The starting design is a 94-residue minibinder that rests its fourth and fifth helices against strands and loops of a polyketide cyclase from Paenibacillus flagellatus. All structures and binding effects here are computed predictions, with no experimental measurements behind them.

Target sequence: MSVLQALTVTVTIARPPQEVYDYAREERNFAAWTTSFSRSIRQEDDWWIVETDEDPVYIRFVPRNDYGILDHEARVGDGSIVWNRMRVVPNGSGSEVLFTLFRQPDVSEAKFAEDAGMVRRDLETLRRVLEG

Starting design: PVNREELREALREVFANAPHAELLTPEIATRAIEKLIDRIERAGVPVDGAIIREEIGRLLSDPRRAEFIFEQLRRHFGDDPIVLQGLVKFLRRR

Predicted structure:
Amino acid sequence: MSVLQALTVTVTIARPPQEVYDYAREERNFAAWTTSFSRSIRQEDDWWIVETDEDPVYIRFVPRNDYGILDHEARVGDGSIVWNRMRVVPNGSGSEVLFTLFRQPDVSEAKFAEDAGMVRRDLETLRRVLEG
Amino acid sequence: PVNREELREALREVFANAPHAELLTPEIATRAIEKLIDRIERAGVPVDGAIIREEIGRLLSDPRRAEFIFEQLRRHFGDDPIVLQGLVKFLRRR
Repeated sequence: MSVLQALTVTVTIARPPQEVYDYAREERNFAAWTTSFSRSIRQEDDWWIVETDEDPVYIRFVPRNDYGILDHEARVGDGSIVWNRMRVVPNGSGSEVLFTLFRQPDVSEAKFAEDAGMVRRDLETLRRVLEG
Repeated sequence: PVNREELREALREVFANAPHAELLTPEIATRAIEKLIDRIERAGVPVDGAIIREEIGRLLSDPRRAEFIFEQLRRHFGDDPIVLQGLVKFLRRR
């Protein structure tokens, strides 16, 4: 049994949870808030293709649900998969959005910290878009 | 420089033996293999049949990766540039 280093990044958003969920779950909005990662997004069948500064990434969310779960898989062209574990929960009358990163064995601590910084910035962008 | 026939034979073998091989018709598999060899040549990646069998064989032995790769190749009639380039990068990184 092995476990990976984990870090959960959060943002508080002063909007009702359903509003935050609906916005973030809409794939067409993905690149509007994931600005540290995504340059553009387009649909191809049941996959969404995200252009990045590096390799393109196939994105697919879990089915819409009433639990605030925004988990999505990300695959690159060689079929490698990363699951992004994300969710929206109530915080009073507003929302808390959580994103958990797991450090893969071939990822340095410095690179992991960089990835966490990108996620933090993108979650802040999500807040800004929704609260603006 | 690559030996195209050697690579072709190795790729045929690993595609045919992989999980979810039935997702590709022989026509699509042949087209995908030729496109991949073209990209390997253009990229100057130093591979031979043994490297293909070992590296691509290992990659495709994972049923979830094989299913994803073959379904994308099926949908694009063997010419999915993201998948084909991903496989070239996989070989280059070894």

The binder's Phe68 lies against target Trp47, Tyr58, Arg75 and Gly79, and its Ile82 against target Ile49, Pro56 and Tyr58. Binder Arg65, Arg75, Lys89 and Arg93 form salt bridges with target aspartates. Below, residues belong to the binder unless marked as the target's.

## Round 1

Problem: What does valine 83 to phenylalanine do in helix 5?

Solution: It is predicted to diminish binding greatly. Val83 only grazes target Tyr58 and Gly77, and with phenylalanine no reliable pose emerges, perhaps because the ring lacks room. The starting design remains the working design.

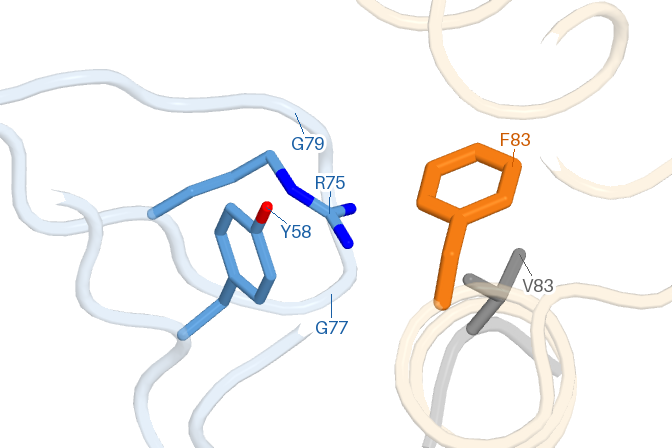
Valine 83 to phenylalanine near target Tyr58 and Gly77, with the old side chain gray, the new one orange and target residues blue. The close-ups each come from a single predicted structure, whose polar contacts are dashed; the discussion ignores those that don't recur across predictions.

## Round 2

Problem: How does arginine 65 to lysine fare in helix 4?

Solution: Predicted binding diminishes, so arginine stays. Arg65 makes a salt bridge and a backbone hydrogen bond with target Asp78, hydrogen-bonds to target Ser80 and lies against target Gly79. Lysine keeps only the Gly79 contact, suggesting that charge alone cannot replace arginine's branched set of donors.

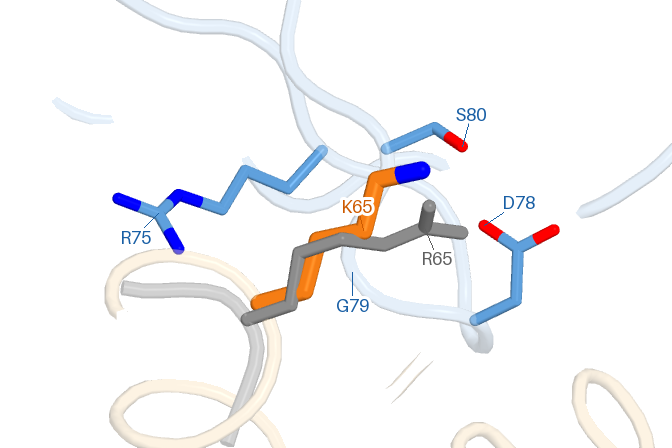
Arginine 65 to lysine beside target Asp78, Gly79 and Ser80.

## Round 3

Problem: What about arginine 75 to lysine, also in helix 4?

Solution: This edit is predicted to boost binding and joins the working design. Arginine pairs with target Asp45 and Asp46, lysine only with Asp45, and Asp80 loses its hydrogen bond to target Tyr58. These losses do not explain the gain.

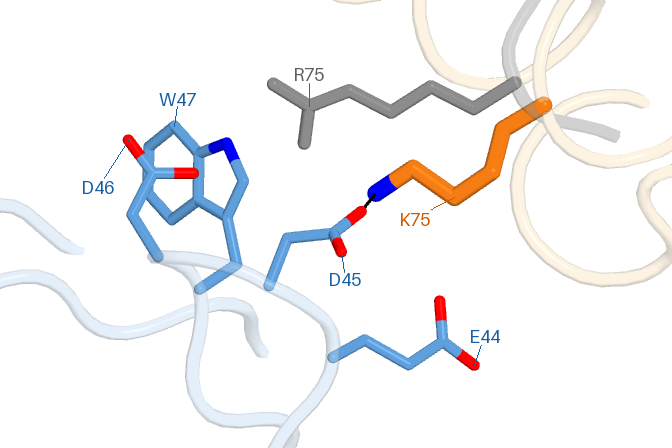
Arginine 75 to lysine near target Asp45 and Asp46.

## Round 4

Problem: With Lys75 present, what does arginine 65 to lysine do?

Solution: It is again predicted to diminish binding and is dropped. The bonds to target Asp78 vanish, and new packing between Arg64 and target Ile81 apparently cannot compensate.

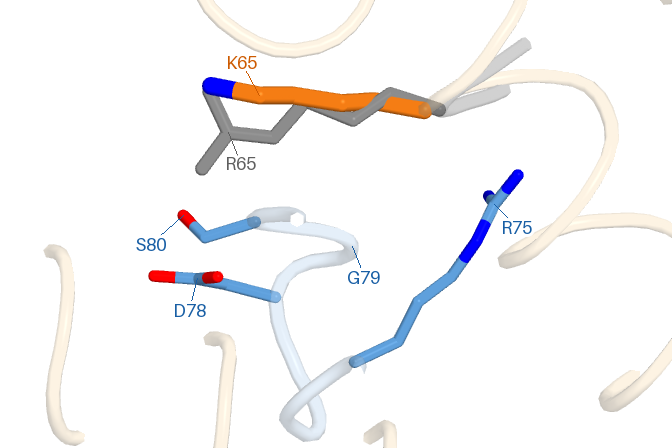
Arginine 65 to lysine near target Asp78 and Ser80.

## Round 5

Problem: How does valine 2 to isoleucine, in the opening loop, affect the design?

Solution: Predicted binding is essentially unchanged, and valine stays. Neither side chain makes lasting contact with the target.

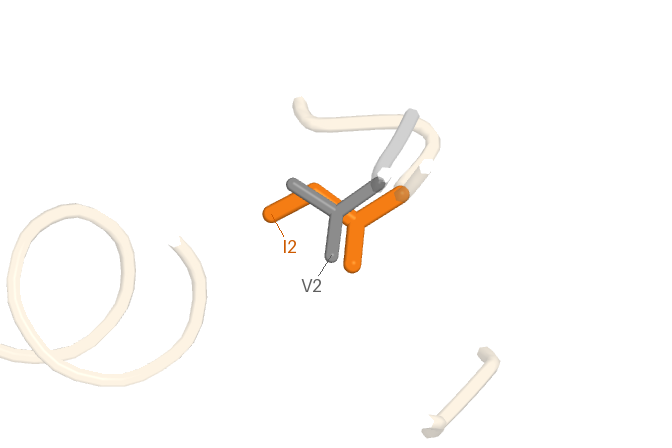
Valine 2 to isoleucine, with no target residue close enough to draw.

## Round 6

Problem: What follows from valine 83 to leucine?

Solution: Modelled binding diminishes sharply, and the edit is discarded. Valine's light touch on target Tyr58 and Gly77 gives way to a complex with no dependable pose. Even one extra carbon may crowd this spot.

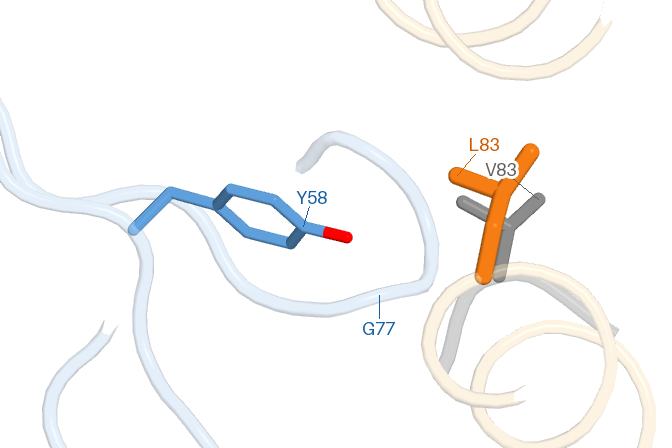
Valine 83 to leucine near target Tyr58 and Gly77.

## Round 7

Problem: What happens with arginine 65 to glutamine?

Solution: It is predicted to diminish binding greatly, so it is left out. Glutamine preserves the backbone hydrogen bond to target Asp78 and the contact with target Gly79, but cannot form the salt bridge. Its larger penalty than lysine's suggests that positive charge matters here.

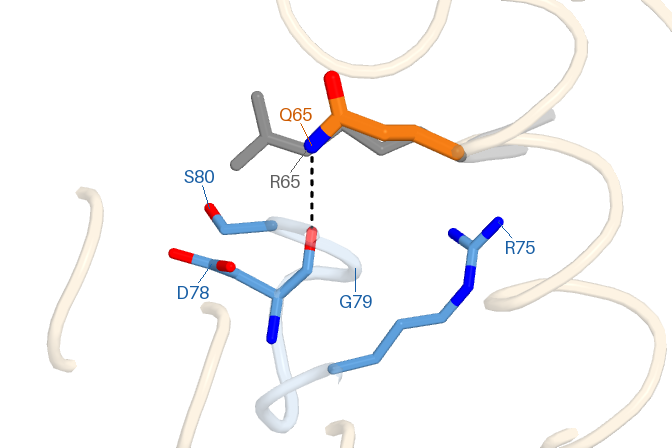
Arginine 65 to glutamine beside target Asp78 and Gly79.

## Round 8

Problem: How do proline 26 to aspartate and isoleucine 69 to alanine fare together?

Solution: The pair is predicted to diminish binding severely and is set aside. Pro26, in helix 2, has no regular target contact, while Ile69, in helix 4, rests on target Asp78. The variant has no trustworthy pose. Lost packing could be responsible, but neither edit is isolated.

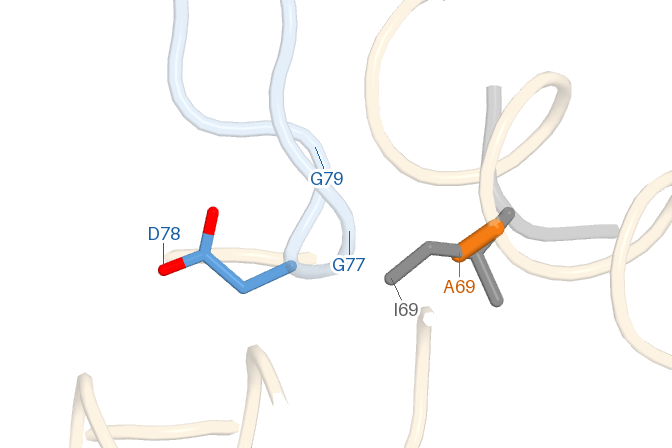
Isoleucine 69 to alanine near target Gly77, Asp78 and Gly79.

## Round 9

Problem: What does phenylalanine 90 to tyrosine do in helix 5?

Solution: Predicted binding holds about level, and phenylalanine stays. Tyrosine presses on target Asp78 where phenylalanine only brushes it, with no evident benefit.

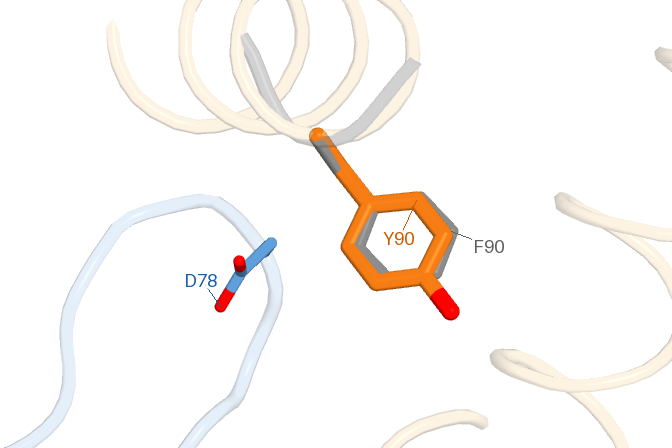
Phenylalanine 90 to tyrosine beside target Asp78.

## Round 10

Problem: And phenylalanine 68 to tyrosine, in helix 4?

Solution: This is predicted to diminish binding greatly and is not kept. Phe68 nestles among target Trp47, Tyr58, Arg75 and Gly79, whereas the tyrosine variant finds no convincing pose. The site may lack space or a partner for the hydroxyl.

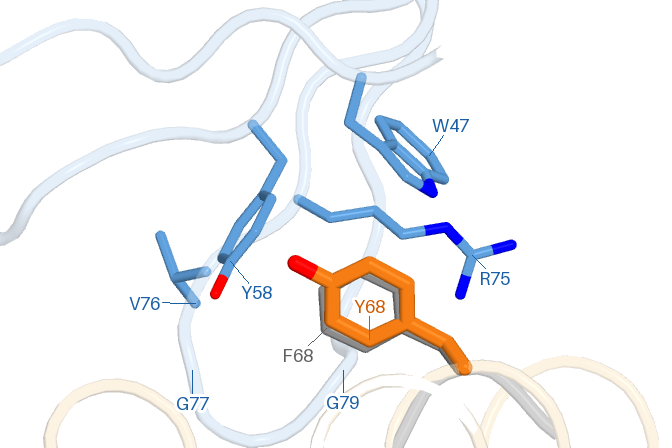
Phenylalanine 68 to tyrosine, overlaid on the earlier pose near target Trp47, Tyr58 and Arg75.

## Round 11

Problem: What comes of phenylalanine 77 to glycine, in the loop after helix 4?

Solution: Predicted binding gets a boost, and Gly77 enters the working design. Neither residue steadily touches the target, but Lys75 gains a salt bridge to target Asp46. Glycine's flexibility may let the helix end settle differently.

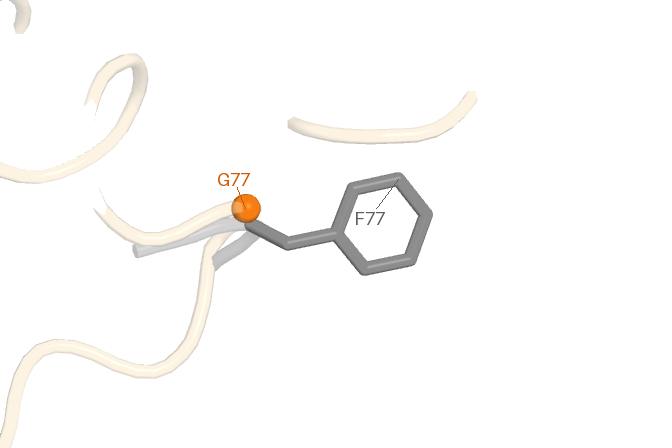
Phenylalanine 77 to glycine, with no target residue near enough to show.

## Round 12

Problem: With Gly77 in the binder, how does valine 83 to leucine fare?

Solution: It is still predicted to diminish binding greatly, so valine remains. Leucine skims target Tyr58 and Gly77 as valine does, but Ile69 loses contact with target Asp78. The extra bulk may nudge the binder out of position.

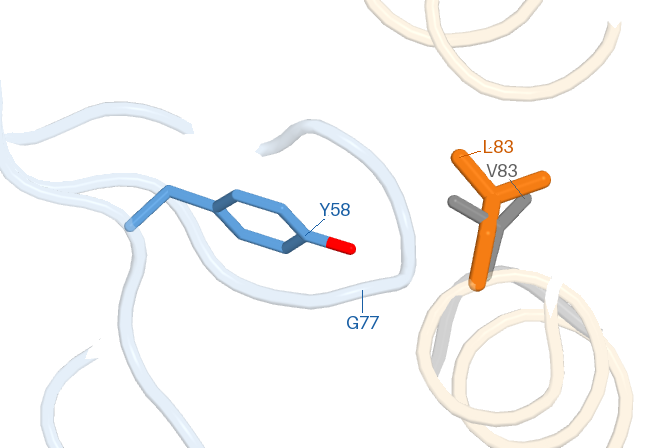
Valine 83 to leucine beside target Tyr58 and Gly77.

## Round 13

Problem: What is the effect of arginine 65 to serine?

Solution: Computed binding diminishes steeply, and arginine is retained. Short, uncharged serine only grazes target Arg75, Asp78 and Gly79, giving up both the salt bridge and the backbone hydrogen bond to target Asp78.

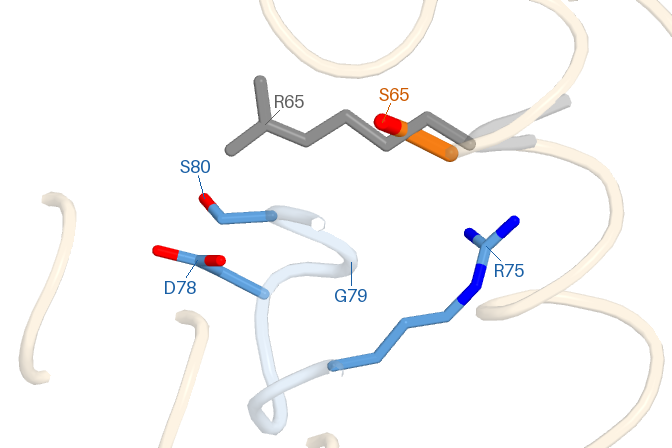
Arginine 65 to serine near target Arg75, Asp78 and Gly79.

## Round 14

Problem: What do phenylalanine 68 to tryptophan and valine 83 to glutamate do together?

Solution: They are predicted to diminish binding greatly, and neither is kept. Trp68 retains the other ring contacts but loses target Gly79, while Glu83 packs closer than valine and hydrogen-bonds to target Tyr58. Lys75 loses its bridge to target Asp46. Both edits add bulk where it seems unwelcome, though their effects cannot be separated.

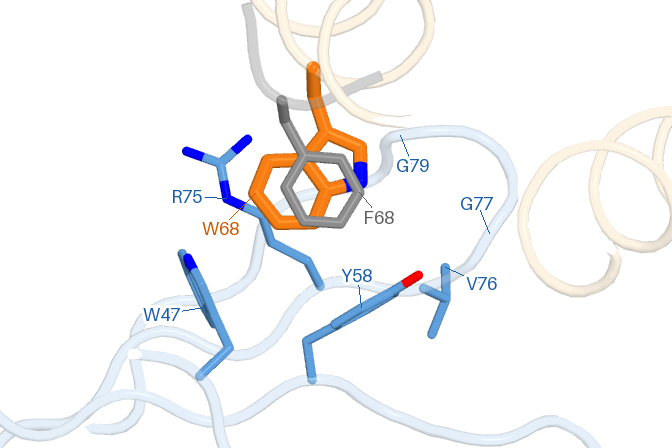
Phenylalanine 68 to tryptophan among target Trp47, Tyr58, Arg75 and Gly79.

## Round 15

Problem: How about threonine 30 to alanine with glutamine 72 to arginine?

Solution: Predicted binding barely moves, so the working design stands. Position 30, in helix 2, has no steady target contact either way. In helix 4, Arg72 keeps glutamine's contact with target Tyr58 and adds salt bridges to target Glu44 and Asp45. Lys75 loses its bridge to target Asp46, possibly offsetting them.

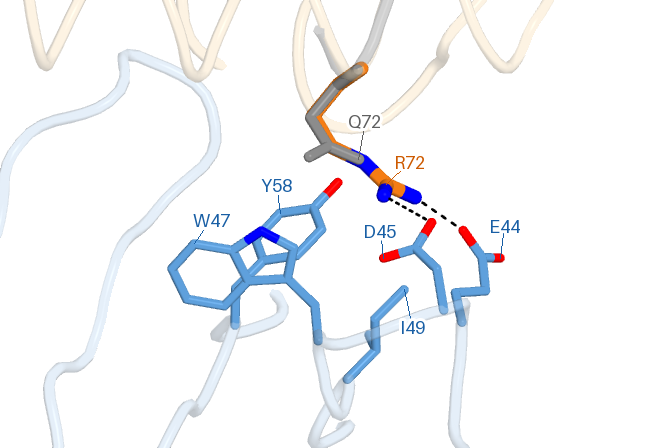
Glutamine 72 to arginine near target Glu44, Asp45 and Tyr58.

## Round 16

Problem: What results from phenylalanine 68 to tyrosine with phenylalanine 90 to threonine?

Solution: The combination is predicted to diminish binding drastically and is dropped. Phe68 sits by the target's aromatic rings and Phe90 now rests on target Asp78, but the variant yields no reliable pose. Tyr68 alone had that effect earlier, so little can be said about Thr90.

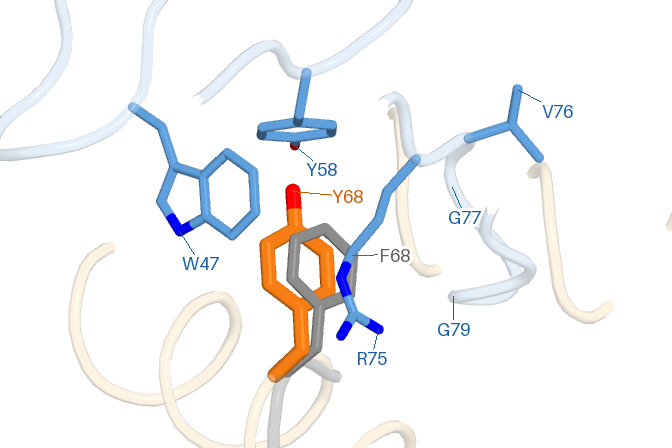
Phenylalanine 68 to tyrosine, placed on the earlier pose beside target Trp47, Tyr58 and Gly79.

## Round 17

Problem: What does isoleucine 69 to glutamate do?

Solution: A large drop in binding is predicted, and isoleucine stays. Ile69 leans on target Asp78, and with glutamate no credible pose appears. Repulsion between two neighboring acids is a plausible cause.

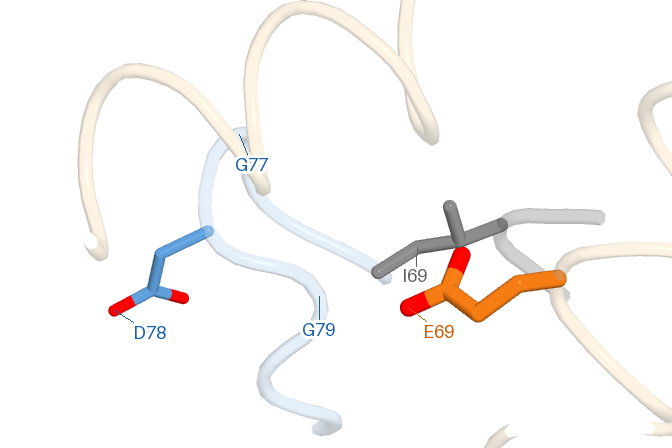
Isoleucine 69 to glutamate near target Asp78.

## Round 18

Problem: How do arginine 64 to glutamate and glutamine 72 to arginine fare together in helix 4?

Solution: They are predicted to boost binding, and both join the working design. Arg64 only brushes the like-charged target Arg75, whereas Glu64 forms a salt bridge with it. Arg72 pairs with target Glu44 and Asp45 and adds target Trp47 to glutamine's contact with target Tyr58. Round 15 hints that Glu64 matters, but it is never tested alone, so the credit belongs to the pair.

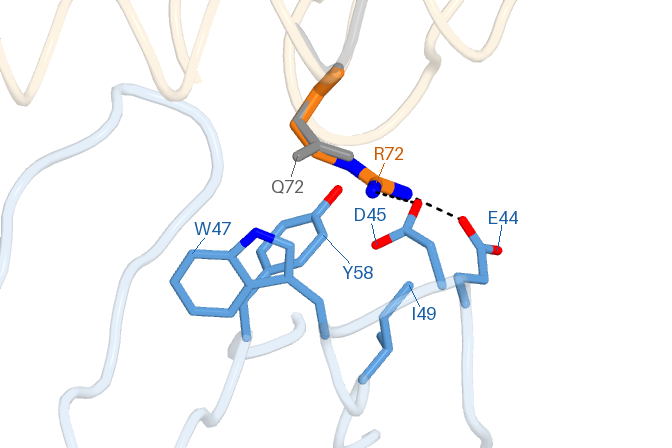
Glutamine 72 to arginine near target Glu44, Asp45, Trp47 and Tyr58.

## Round 19

Problem: What does aspartate 80 to asparagine do, in the loop before helix 5?

Solution: It is predicted to boost binding and is carried forward. Asp80 by now only skims target Tyr58, while Asn80 hydrogen-bonds to it. Arg65 trades packing for a hydrogen bond with target Ser80, and His76 gains contact with target Glu44. A neutral amide may suit this acidic surface better.

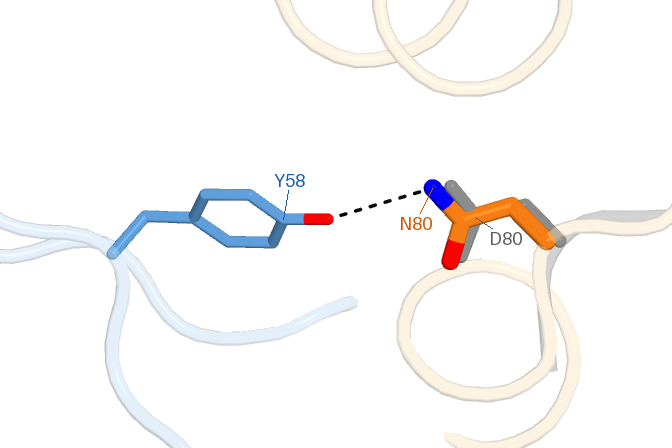
Aspartate 80 to asparagine beside target Tyr58.

## What the target wants

The best design carries Glu64, Arg72, Lys75, Gly77 and Asn80. It is predicted to bind far better than the starting design, with a confidently modelled interface.

Final design: PVNREELREALREVFANAPHAELLTPEIATRAIEKLIDRIERAGVPVDGAIIREEIGRLLSDPERAEFIFERLRKHGGDNPIVLQGLVKFLRRR

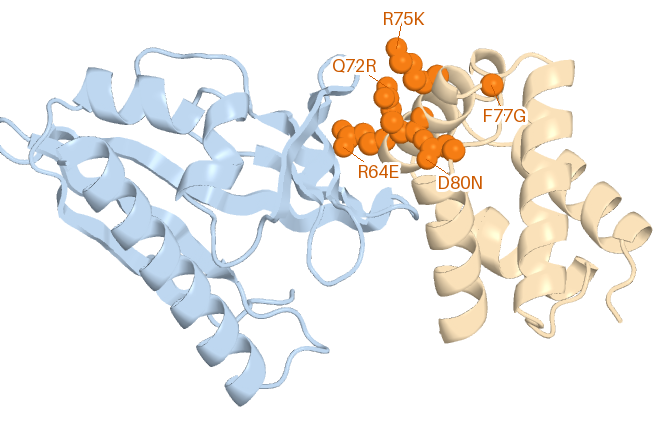
The final complex, with the target pale blue, the binder pale orange and side chains that differ from the start as orange spheres.

The predictions favor a snug hydrophobic center. Phenylalanine at 68 fits against target Trp47 and Tyr58, Ile82 covers target Ile49 and Pro56, and position 83 does best with a small valine. At the target's Asp78 loop, they favor arginine at 65 and isoleucine at 69, with Leu87, Phe90 and Arg93 also in contact.

Around that center, they favor complementary charges: Arg72 and Lys75 facing the target's Glu44 and Asp45 patch, Lys89 facing target Asp55, and Glu64 facing target Arg75. The loop between the helices does best with glycine at 77 and a neutral hydrogen-bonding amide at 80.

They argue against enlarging 68 or 83, replacing Arg65 even with lysine, and placing an acid at 69.